Designing a small binder for FliJ

An arginine marks the spot where a binder's N-terminal loop and second helix both meet the target, the flagellar protein FliJ from Sphingorhabdus. The binder is a 70-residue minibinder with three helices. All structures and changes in binding here come from computation, not from measurement.

Target: MTQNVDRRARIVRVRTAESRIAQMELAKAKGSANQIRSIVDRIVALNNENVATSGTTDGMALAAIAETRVRLDTALRATSVPLEQAMQRVQRQQKNSIHTELREQGARRLLEKAEVERAKHNERKAAHARCHPGTGTKGEDI

Starting binder: PPPPPLSDAALASLSDAEFRAVVREALRSAKEVTRRLLERRTRSGSGSEADKESLRRQIGLFSPLMELLA

Co-folded model of the target and the binder:
């Protein structure tokens, strides 16, 4: 009885640690993806400002607008693969976090079951000792 | 002349610091183009004050993003 509870308690500790690590890794992956997404959004906003300034029609202004758009497109292209990879890491870490949480919950249910069975066993022993005083049975100490 | 664009494979191999440097340099380049246009309009007296103020505002948008990437 006590050995099963002790075994289940050790398993819960392992599953809890795994779940905490998975939560930390998910938060890290989300932070990385959010930073790249913020960079993308700000570059898009700069592109939108470049169009708004095209109210002039002289050739120098049109050339500057075109060159600026090329530079901003270069910046956006540099973000596309890193963002995709960061989002894929988030997706993988979300799946892992869910999996470790479910394993922790399962381990906790098994520990609770083992504790209930120990409590039932101890009550049966106590009831027997009340009915048979002096038999000298020795239970475990807590 | 501007450097050739990086391939998708080269972009995928960049470290975080290298990615930031590539984006920051592209932004620096774009800011410089905008600054040069403002200077020309200021020297020549061409363009409205609204146009010049718009260019000043655009120049101001680059610096905070470049600092974020530094």
């Amino acid at each position: 009885m006590t050995q099963n509870v002790d075994r289940r308690a050790r398993i819960v500790r392992v599953r809890t640690a795994e779940s905490r690590i998975a939560q930390m890794e998910l938060a890290k992956a989300k932070g990385s993806a959010n930073q790249i997404r913020s960079i993308v959004d700000r570059i898009v906003a700069l592109n939108n400002e470049n169009v708004a300034t095209s109210g002039t029609t002289d050739g120098m202004a049109l050339a500057a607008i075109a060159e600026t758009r090329v530079r901003l497109d270069t910046a956006l292209r540099a973000t596309s693969v890193p963002l995709e990879q960061a989002m894929q890491r988030v997706q993988r870490q979300q799946k892992n976090s869910i999996h470790t949480e479910l394993r922790e919950q399962g381990a906790r249910r098994l520990l609770e079951k083992a504790e209930v069975e120990r409590a039932k066993h101890n009550e049966r022993k106590a009831a027997h000792a009340r009915c048979h005083p002096g038999t000298g049975t020795k239970g475990e100490d807590i | 002349p501007p450097p050739p664009p990086l391939s998708d494979a080269a972009l995928a191999s960049l470290s975080d610091a290298e990615f930031r440097a590539v984006v920051r340099e592209a932004l620096r380049s774009a800011k410089e183009v905008t600054r040069r246009l403002l200077e020309r309009r200021t020297r020549s007296g061409s363009g409205s004050e609204a146009d010049k103020e718009s260019l000043r505002r655009q120049i101001g948008l680059f610096s905070p993003l470049m600092e974020l990437l530094a």

That arginine is FliJ's Arg71. Every swap is made in the binder, and each mutant is compared with the working design, the best one so far.

1. Q: What happens to binding when Arg20, in helix 2, is changed to Asn? A: It likely goes down. Arg20 only grazes FliJ's Gln35, and with the shorter, uncharged Asn the binder has no dependable placement. So faint a contact does not explain the loss, and the swap is dropped.

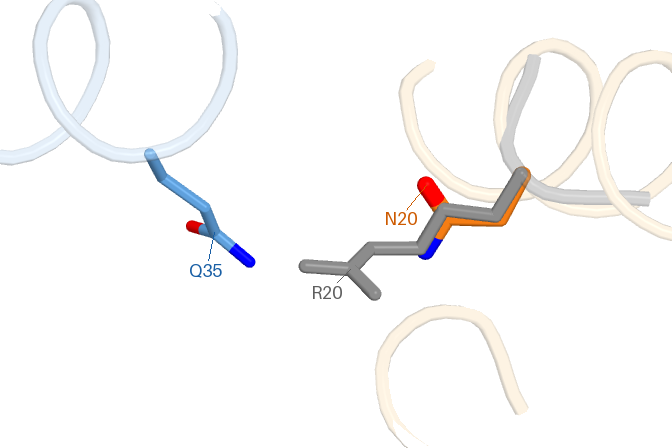
Arg20 to Asn beside FliJ's Gln35, with the old side chain gray, the new one orange and target residues blue. These views use one predicted model apiece and draw its polar contacts as dashes; the text counts only contacts that most of the models share.

2. Q: Is the Phe19 to Glu mutant, also in helix 2, a stronger binder than the working design? A: No, it is predicted to be equivalent. Phe19 lies against FliJ's Ile36, Ala78, Thr79 and Pro82, whereas Glu keeps only Pro82. Binder Leu11 loses Ala78, but Val23 picks it up and Leu68 settles against Ile39, which may compensate. Phe19 stays.

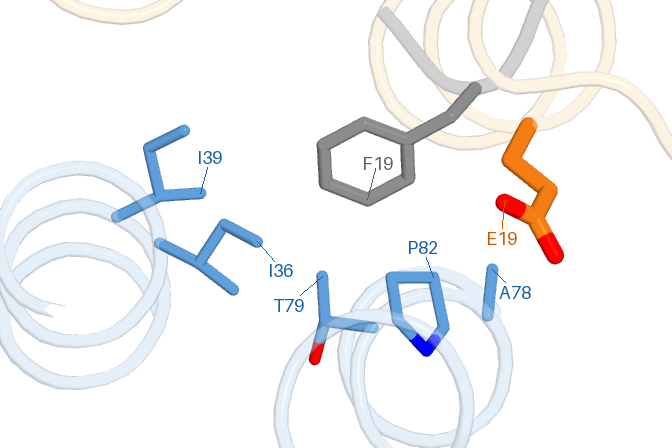
Phe19 to Glu, with FliJ's Ile36, Ala78, Thr79 and Pro82.

3. Q: What would you expect from Leu65 to Glu, in helix 3? A: Expect weaker binding. Leu65 rests against FliJ's Arg42, and the mutant finds no reliable pose. A salt bridge looks tempting, but Ile43 and Leu46 of the target are close by, and this greasy groove probably suits a hydrocarbon better than a charge. Leu65 stays.

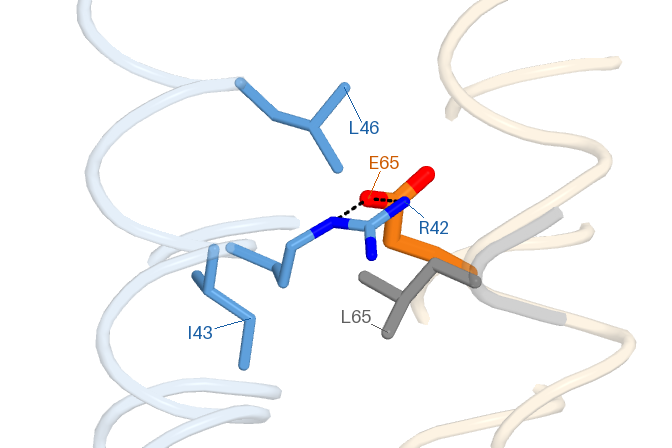
Leu65 to Glu, with FliJ's Arg42, Ile43 and Leu46.

4. Q: What do Leu6 to Asp, Asp8 to Tyr and Arg41 to Tyr together do to affinity? A: They lower it sharply in the prediction. Leu6, in the opening loop, and Asp8, in helix 1, brush FliJ's Arg77. Arg41, in helix 2, hydrogen-bonds to the target's Thr56 and pairs with Asp58. Tyr cannot form that salt bridge, a plausible cost, but the mutant's pose is uncertain and no swap is isolated. All are discarded.

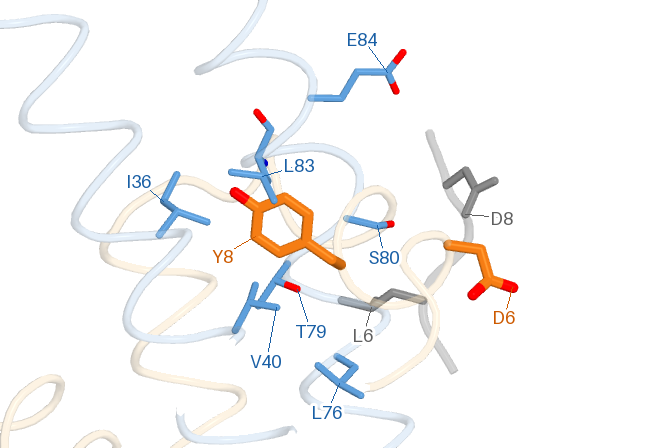
Asp8 to Tyr and Leu6 to Asp, laid onto the earlier pose, with FliJ's Ile36, Leu76, Thr79, Ser80 and Leu83.

5. Q: Does the binder bind better with Pro2 to Gly, in the opening loop? A: No, about the same by computation. Pro2 leans on FliJ's Arg71, while Gly, lacking a side chain, hardly reaches it. This contact seems to contribute little. Pro2 is retained.

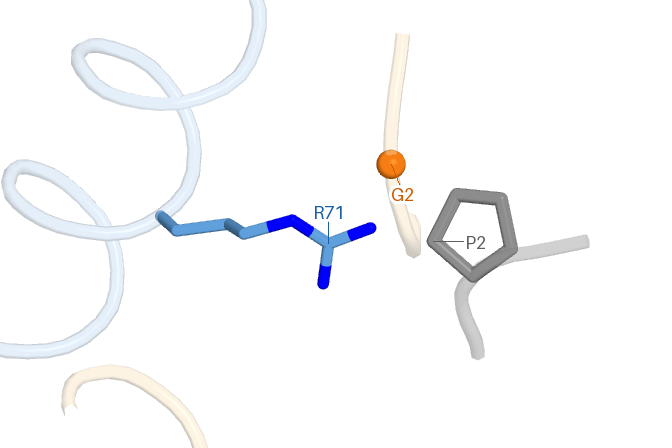
Pro2 to Gly at FliJ's Arg71, with the old binder laid onto the new pose.

6. Q: Is binding impaired by Phe62 to Ala, in helix 3? A: Yes, it is predicted to be. The ring bridges FliJ's Leu46 and Leu72, and without it the binder cannot be placed with confidence. A lone methyl group probably leaves this hydrophobic space unfilled. Phe62 stays.

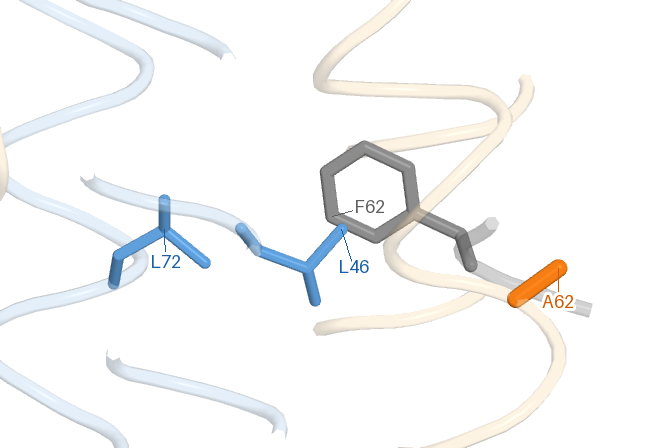
Phe62 to Ala, laid onto the earlier pose, with FliJ's Leu46 and Leu72.

7. Q: What happens to binding with Leu68 to Met, near the end of helix 3? A: It likely goes up. Leu68 only skims FliJ's Ile39 and Arg42, whereas Met lies properly against Arg42. Its longer, unbranched chain probably fits better along the arginine's nonpolar stem. The swap joins the working design.

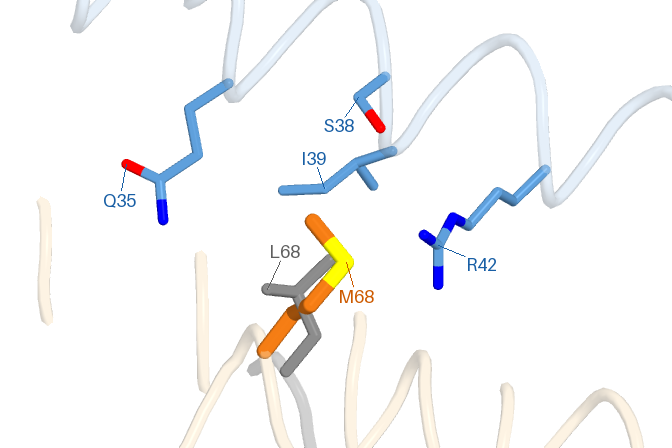
Leu68 to Met, with FliJ's Gln35, Ser38, Ile39 and Arg42.

8. Q: Is the Gln58 to Met mutant, in helix 3, a stronger binder than the working design? A: Yes, it is modelled as stronger. Gln58 touches FliJ's Glu49 and hydrogen-bonds to its backbone. Met gives up that bond but fits against both Glu49 and Asn50. Binder Ser54 gains a hydrogen bond to Glu49 and Arg57 closes against it, while Arg20 loses a hydrogen bond to Gln35. Snug packing seems worth more here than the amide. Met58 is kept.

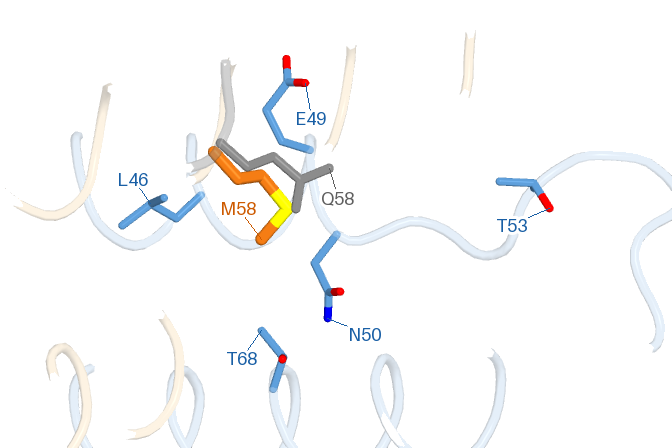
Gln58 to Met, with FliJ's Leu46, Glu49, Asn50 and Thr53.

9. Q: What would you expect from Val33 to Tyr, in helix 2? A: Expect roughly unchanged binding. Val33 contacts FliJ's Ala64 and Glu67, and Tyr keeps only Glu67. Elsewhere, binder Arg20 regains its bond to Gln35, Ala30 meets Leu72 and Leu37 meets Ile65. The ring apparently finds room without adding anything overall, so Val33 stays.

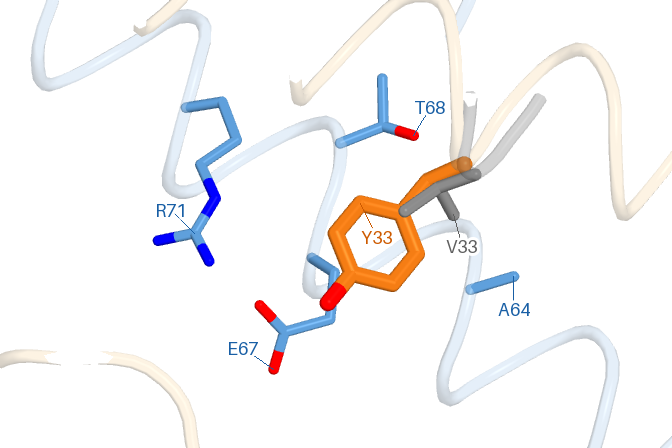
Val33 to Tyr, with FliJ's Ala64, Glu67, Thr68 and Arg71.

10. Q: What do Val22 to Tyr, Val23 to Ala, Leu37 to Arg and Leu61 to Ile do to affinity? A: They are predicted to raise it. In helix 2, Val22 scarcely reaches FliJ's Ala78, but Tyr covers Thr74 and Ala78, and Ala23 keeps its predecessor's contact with Ala75. Arg37 trades leucine's contacts with the target's Ala61 and Ala64 for Ile65 and a hydrogen bond to Thr53. In helix 3, Ile61 still meets Leu46. Binder Leu27 and Met58 gain Ala75 and Leu46 respectively, while Phe19 loses Ala78. The longer reach of Tyr and Arg may help, though the credit cannot be divided. All four are carried forward.

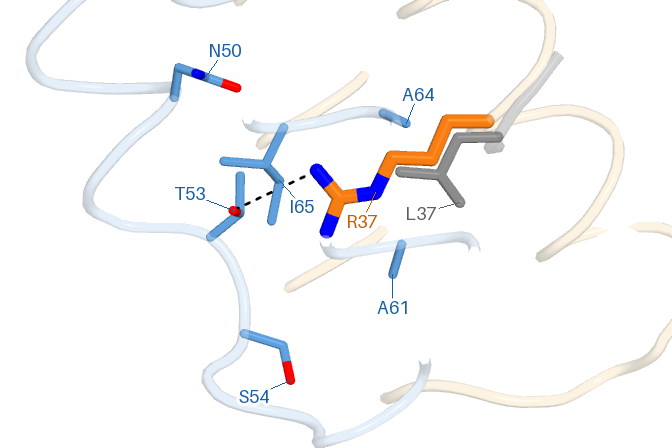
Leu37 to Arg, with FliJ's Thr53, Ala61, Ala64 and Ile65.

11. Q: Does the binder bind better with Arg40 to Glu, Arg57 to Leu and Leu69 to Met? A: No, far worse by computation. Arg40, in helix 2, rests on FliJ's Met60. In helix 3, Arg57 forms a salt bridge with Glu49 and Leu69 touches Ile39. The mutant has no trustworthy pose. Removing positive charges near the target's acidic Glu49 and Asp58 could be responsible, but no swap is tested alone. None is kept.

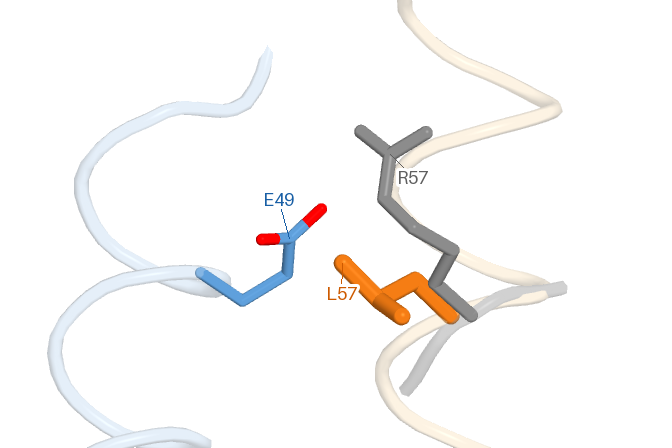
Arg57 to Leu, laid onto the earlier pose, with FliJ's Glu49.

12. Q: Is binding impaired by Asp51 to Met, Arg57 to Tyr, Phe62 to Leu and Leu65 to Tyr, all in helix 3? A: Yes, severely, the prediction says. Asp51 has no lasting partner, but Arg57 pairs with FliJ's Glu49, Phe62 spans Leu46 and Leu72, and Leu65 now nestles among Ile39, Arg42 and Ile43. The mutant's placement is unresolved. The lost salt bridge and crowding by Tyr65 are both possible causes. The set is dropped.

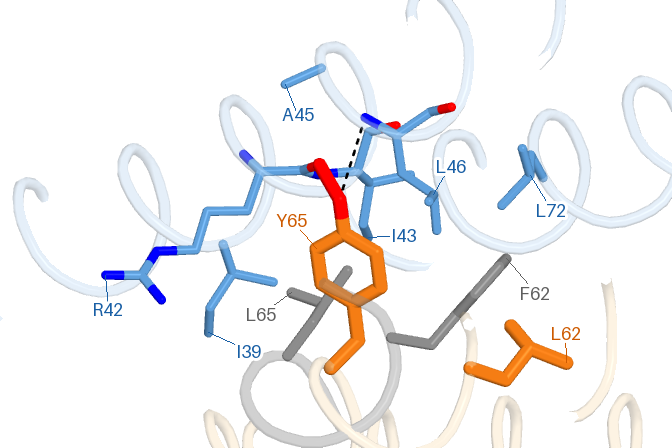
Leu65 to Tyr and Phe62 to Leu, with FliJ's Ile39, Arg42, Ile43, Leu46 and Leu72.

13. Q: What happens to binding with Pro2 to Phe, Leu6 to Ile and Phe62 to Leu? A: It likely stays put. Phe2 extends the loop's contact from FliJ's Arg71 to Val70 and Thr74, and Ile6 preserves a backbone hydrogen bond to Arg77. Leu62 holds Leu46 but loses Leu72, which binder Ala30 picks up, while other helix 2 contacts come and go. Gains may offset losses, but Leu62 alone seems unlikely to explain the previous mutant's fall. The working design is unchanged.

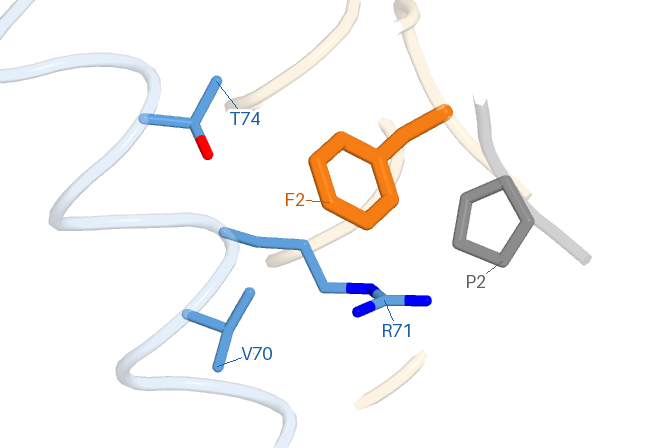
Pro2 to Phe, with FliJ's Val70, Arg71 and Thr74, and the old binder laid onto the new pose.

14. Q: Is the mutant with Asp8 to Asn, Phe19 to Trp and Ile61 to Glu a stronger binder than the working design? A: Yes, it is predicted to be stronger. Asn8 replaces a salt bridge to FliJ's Arg77 with a hydrogen bond. Trp19 keeps Thr79 and Pro82 and adds Ile36, and Glu61 still lies against Leu46. Binder Asp51 now hydrogen-bonds to Thr53 in place of Arg37, and Ala30 gains Leu72. The larger ring may cover its patch better, but its share is unknown. All three swaps are adopted.

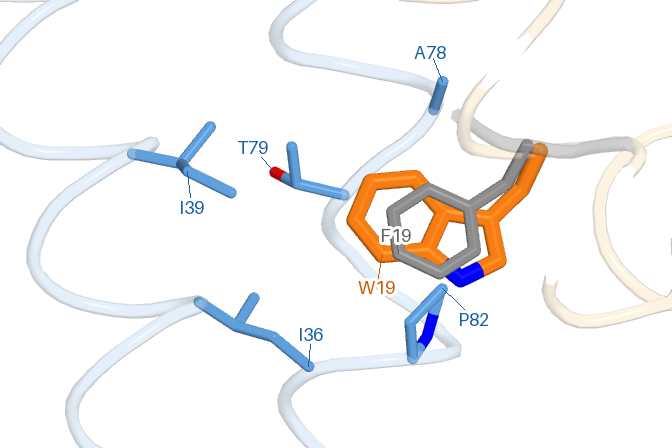
Phe19 to Trp, with FliJ's Ile36, Ala78, Thr79 and Pro82.

15. Q: What would you expect from Phe62 to Met? A: Expect little change in binding. Like Leu, Met keeps FliJ's Leu46 and lets go of Leu72. Binder Ser54 and Arg57 gain contact with Glu49, while Glu61 slips off Leu46 and Met68 off Ser38. Given the result with Ala, this position appears to need hydrophobic bulk but not necessarily a ring. Phe62 remains.

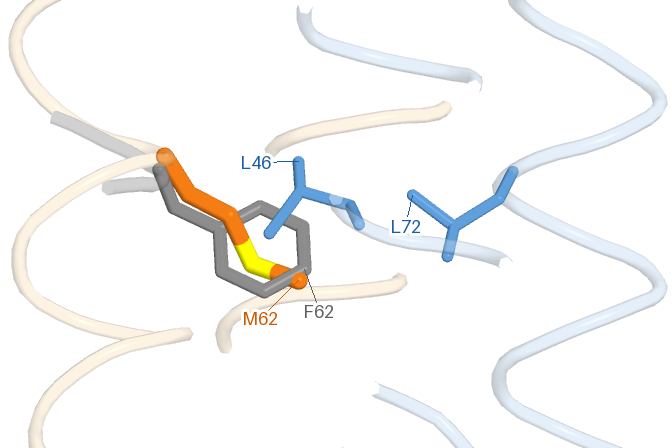
Phe62 to Met, with FliJ's Leu46 and Leu72.

16. Q: What do Ser7 to Ala, Arg20 to Ile, Ser54 to Ala and Leu69 to His do to affinity? A: They are predicted to lower it greatly. Ser7, in the opening loop, and Ser54, in helix 3, only graze FliJ's Arg77 and Glu49 respectively. Arg20 hydrogen-bonds to Gln35, which the Ile side chain cannot do, and His is a more polar partner than Leu69 for Ile39. Either could matter, but without a dependable pose the cause stays open. The swaps are discarded.

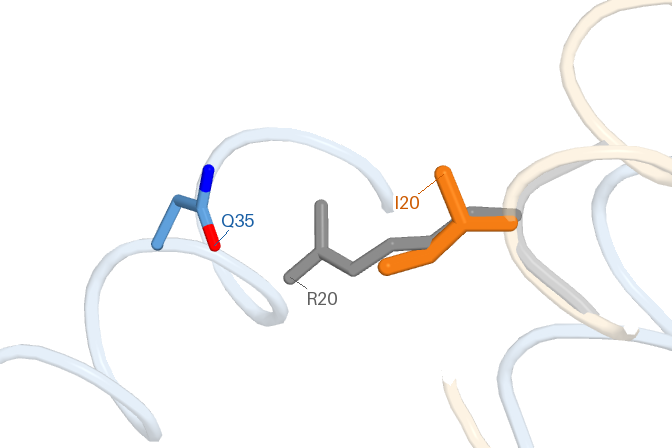
Arg20 to Ile, laid onto the earlier pose, with FliJ's Gln35.

17. Q: Does the binder bind better with Arg20 to Met, Val33 to Thr, Arg57 to His and Leu69 to Phe? A: No, it is modelled as much worse. Met20 loses the bond to FliJ's Gln35, and Thr33 shifts from Glu67 to Ala64. His57 hydrogen-bonds to Glu49, which Arg57 only brushes in the working design, and Phe69 stays on Ile39. Binder Asp51 and Ala30 lose Thr53 and Leu72, while Arg37 and Ser54 gain hydrogen bonds. These mixed changes do not account for so large a drop, and the set is rejected.

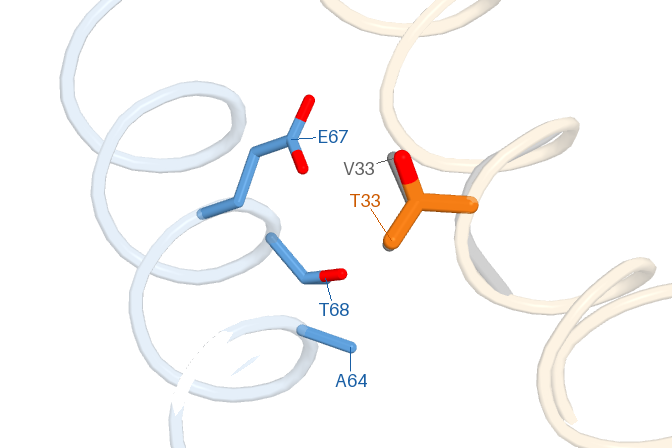
Val33 to Thr, with FliJ's Ala64, Glu67 and Thr68.

The best design overall is mutant 14, predicted to bind far better than the starting binder. It carries Asn8, Trp19, Tyr22, Ala23, Arg37, Met58, Glu61 and Met68.

Final binder: PPPPPLSNAALASLSDAEWRAYAREALRSAKEVTRRRLERRTRSGSGSEADKESLRRMIGEFSPLMEMLA

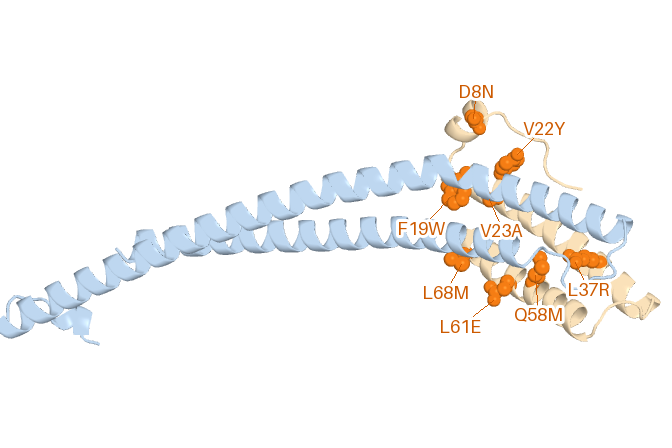
The final complex, with FliJ pale blue, the binder pale orange and side chains that differ from the start as orange spheres.

The predictions favor a nonpolar face on binder helix 3, laid along FliJ from Ile39 to Asn50. Met58 and Met68 each improve predicted binding alone. Position 62 wants a sizeable hydrophobe against the target's Leu46, with Phe or Met serving and Leu apparently tolerated, and position 65 suits Leu among Ile39, Arg42 and Ile43. Ala62 and Glu65 are best avoided.

On helix 2, the favored design sets Trp19 and Tyr22 over the target's Ile36 and Thr74 to Pro82, with Arg37 at Ala64 and Ile65, though these arrive only in groups. Binder positions 2 and 33 tolerate some change, and even position 19 accepts Glu. Arg20 is worth keeping, since every replacement fares worse, although its bond to Gln35 is not always present. Mutants that alter binder Arg40, Arg41, Arg57 or Leu69 also fare badly, always alongside other swaps. The cautious reading is to keep those arginines near FliJ's Glu49 and Asp58, and Leu69 on Ile39.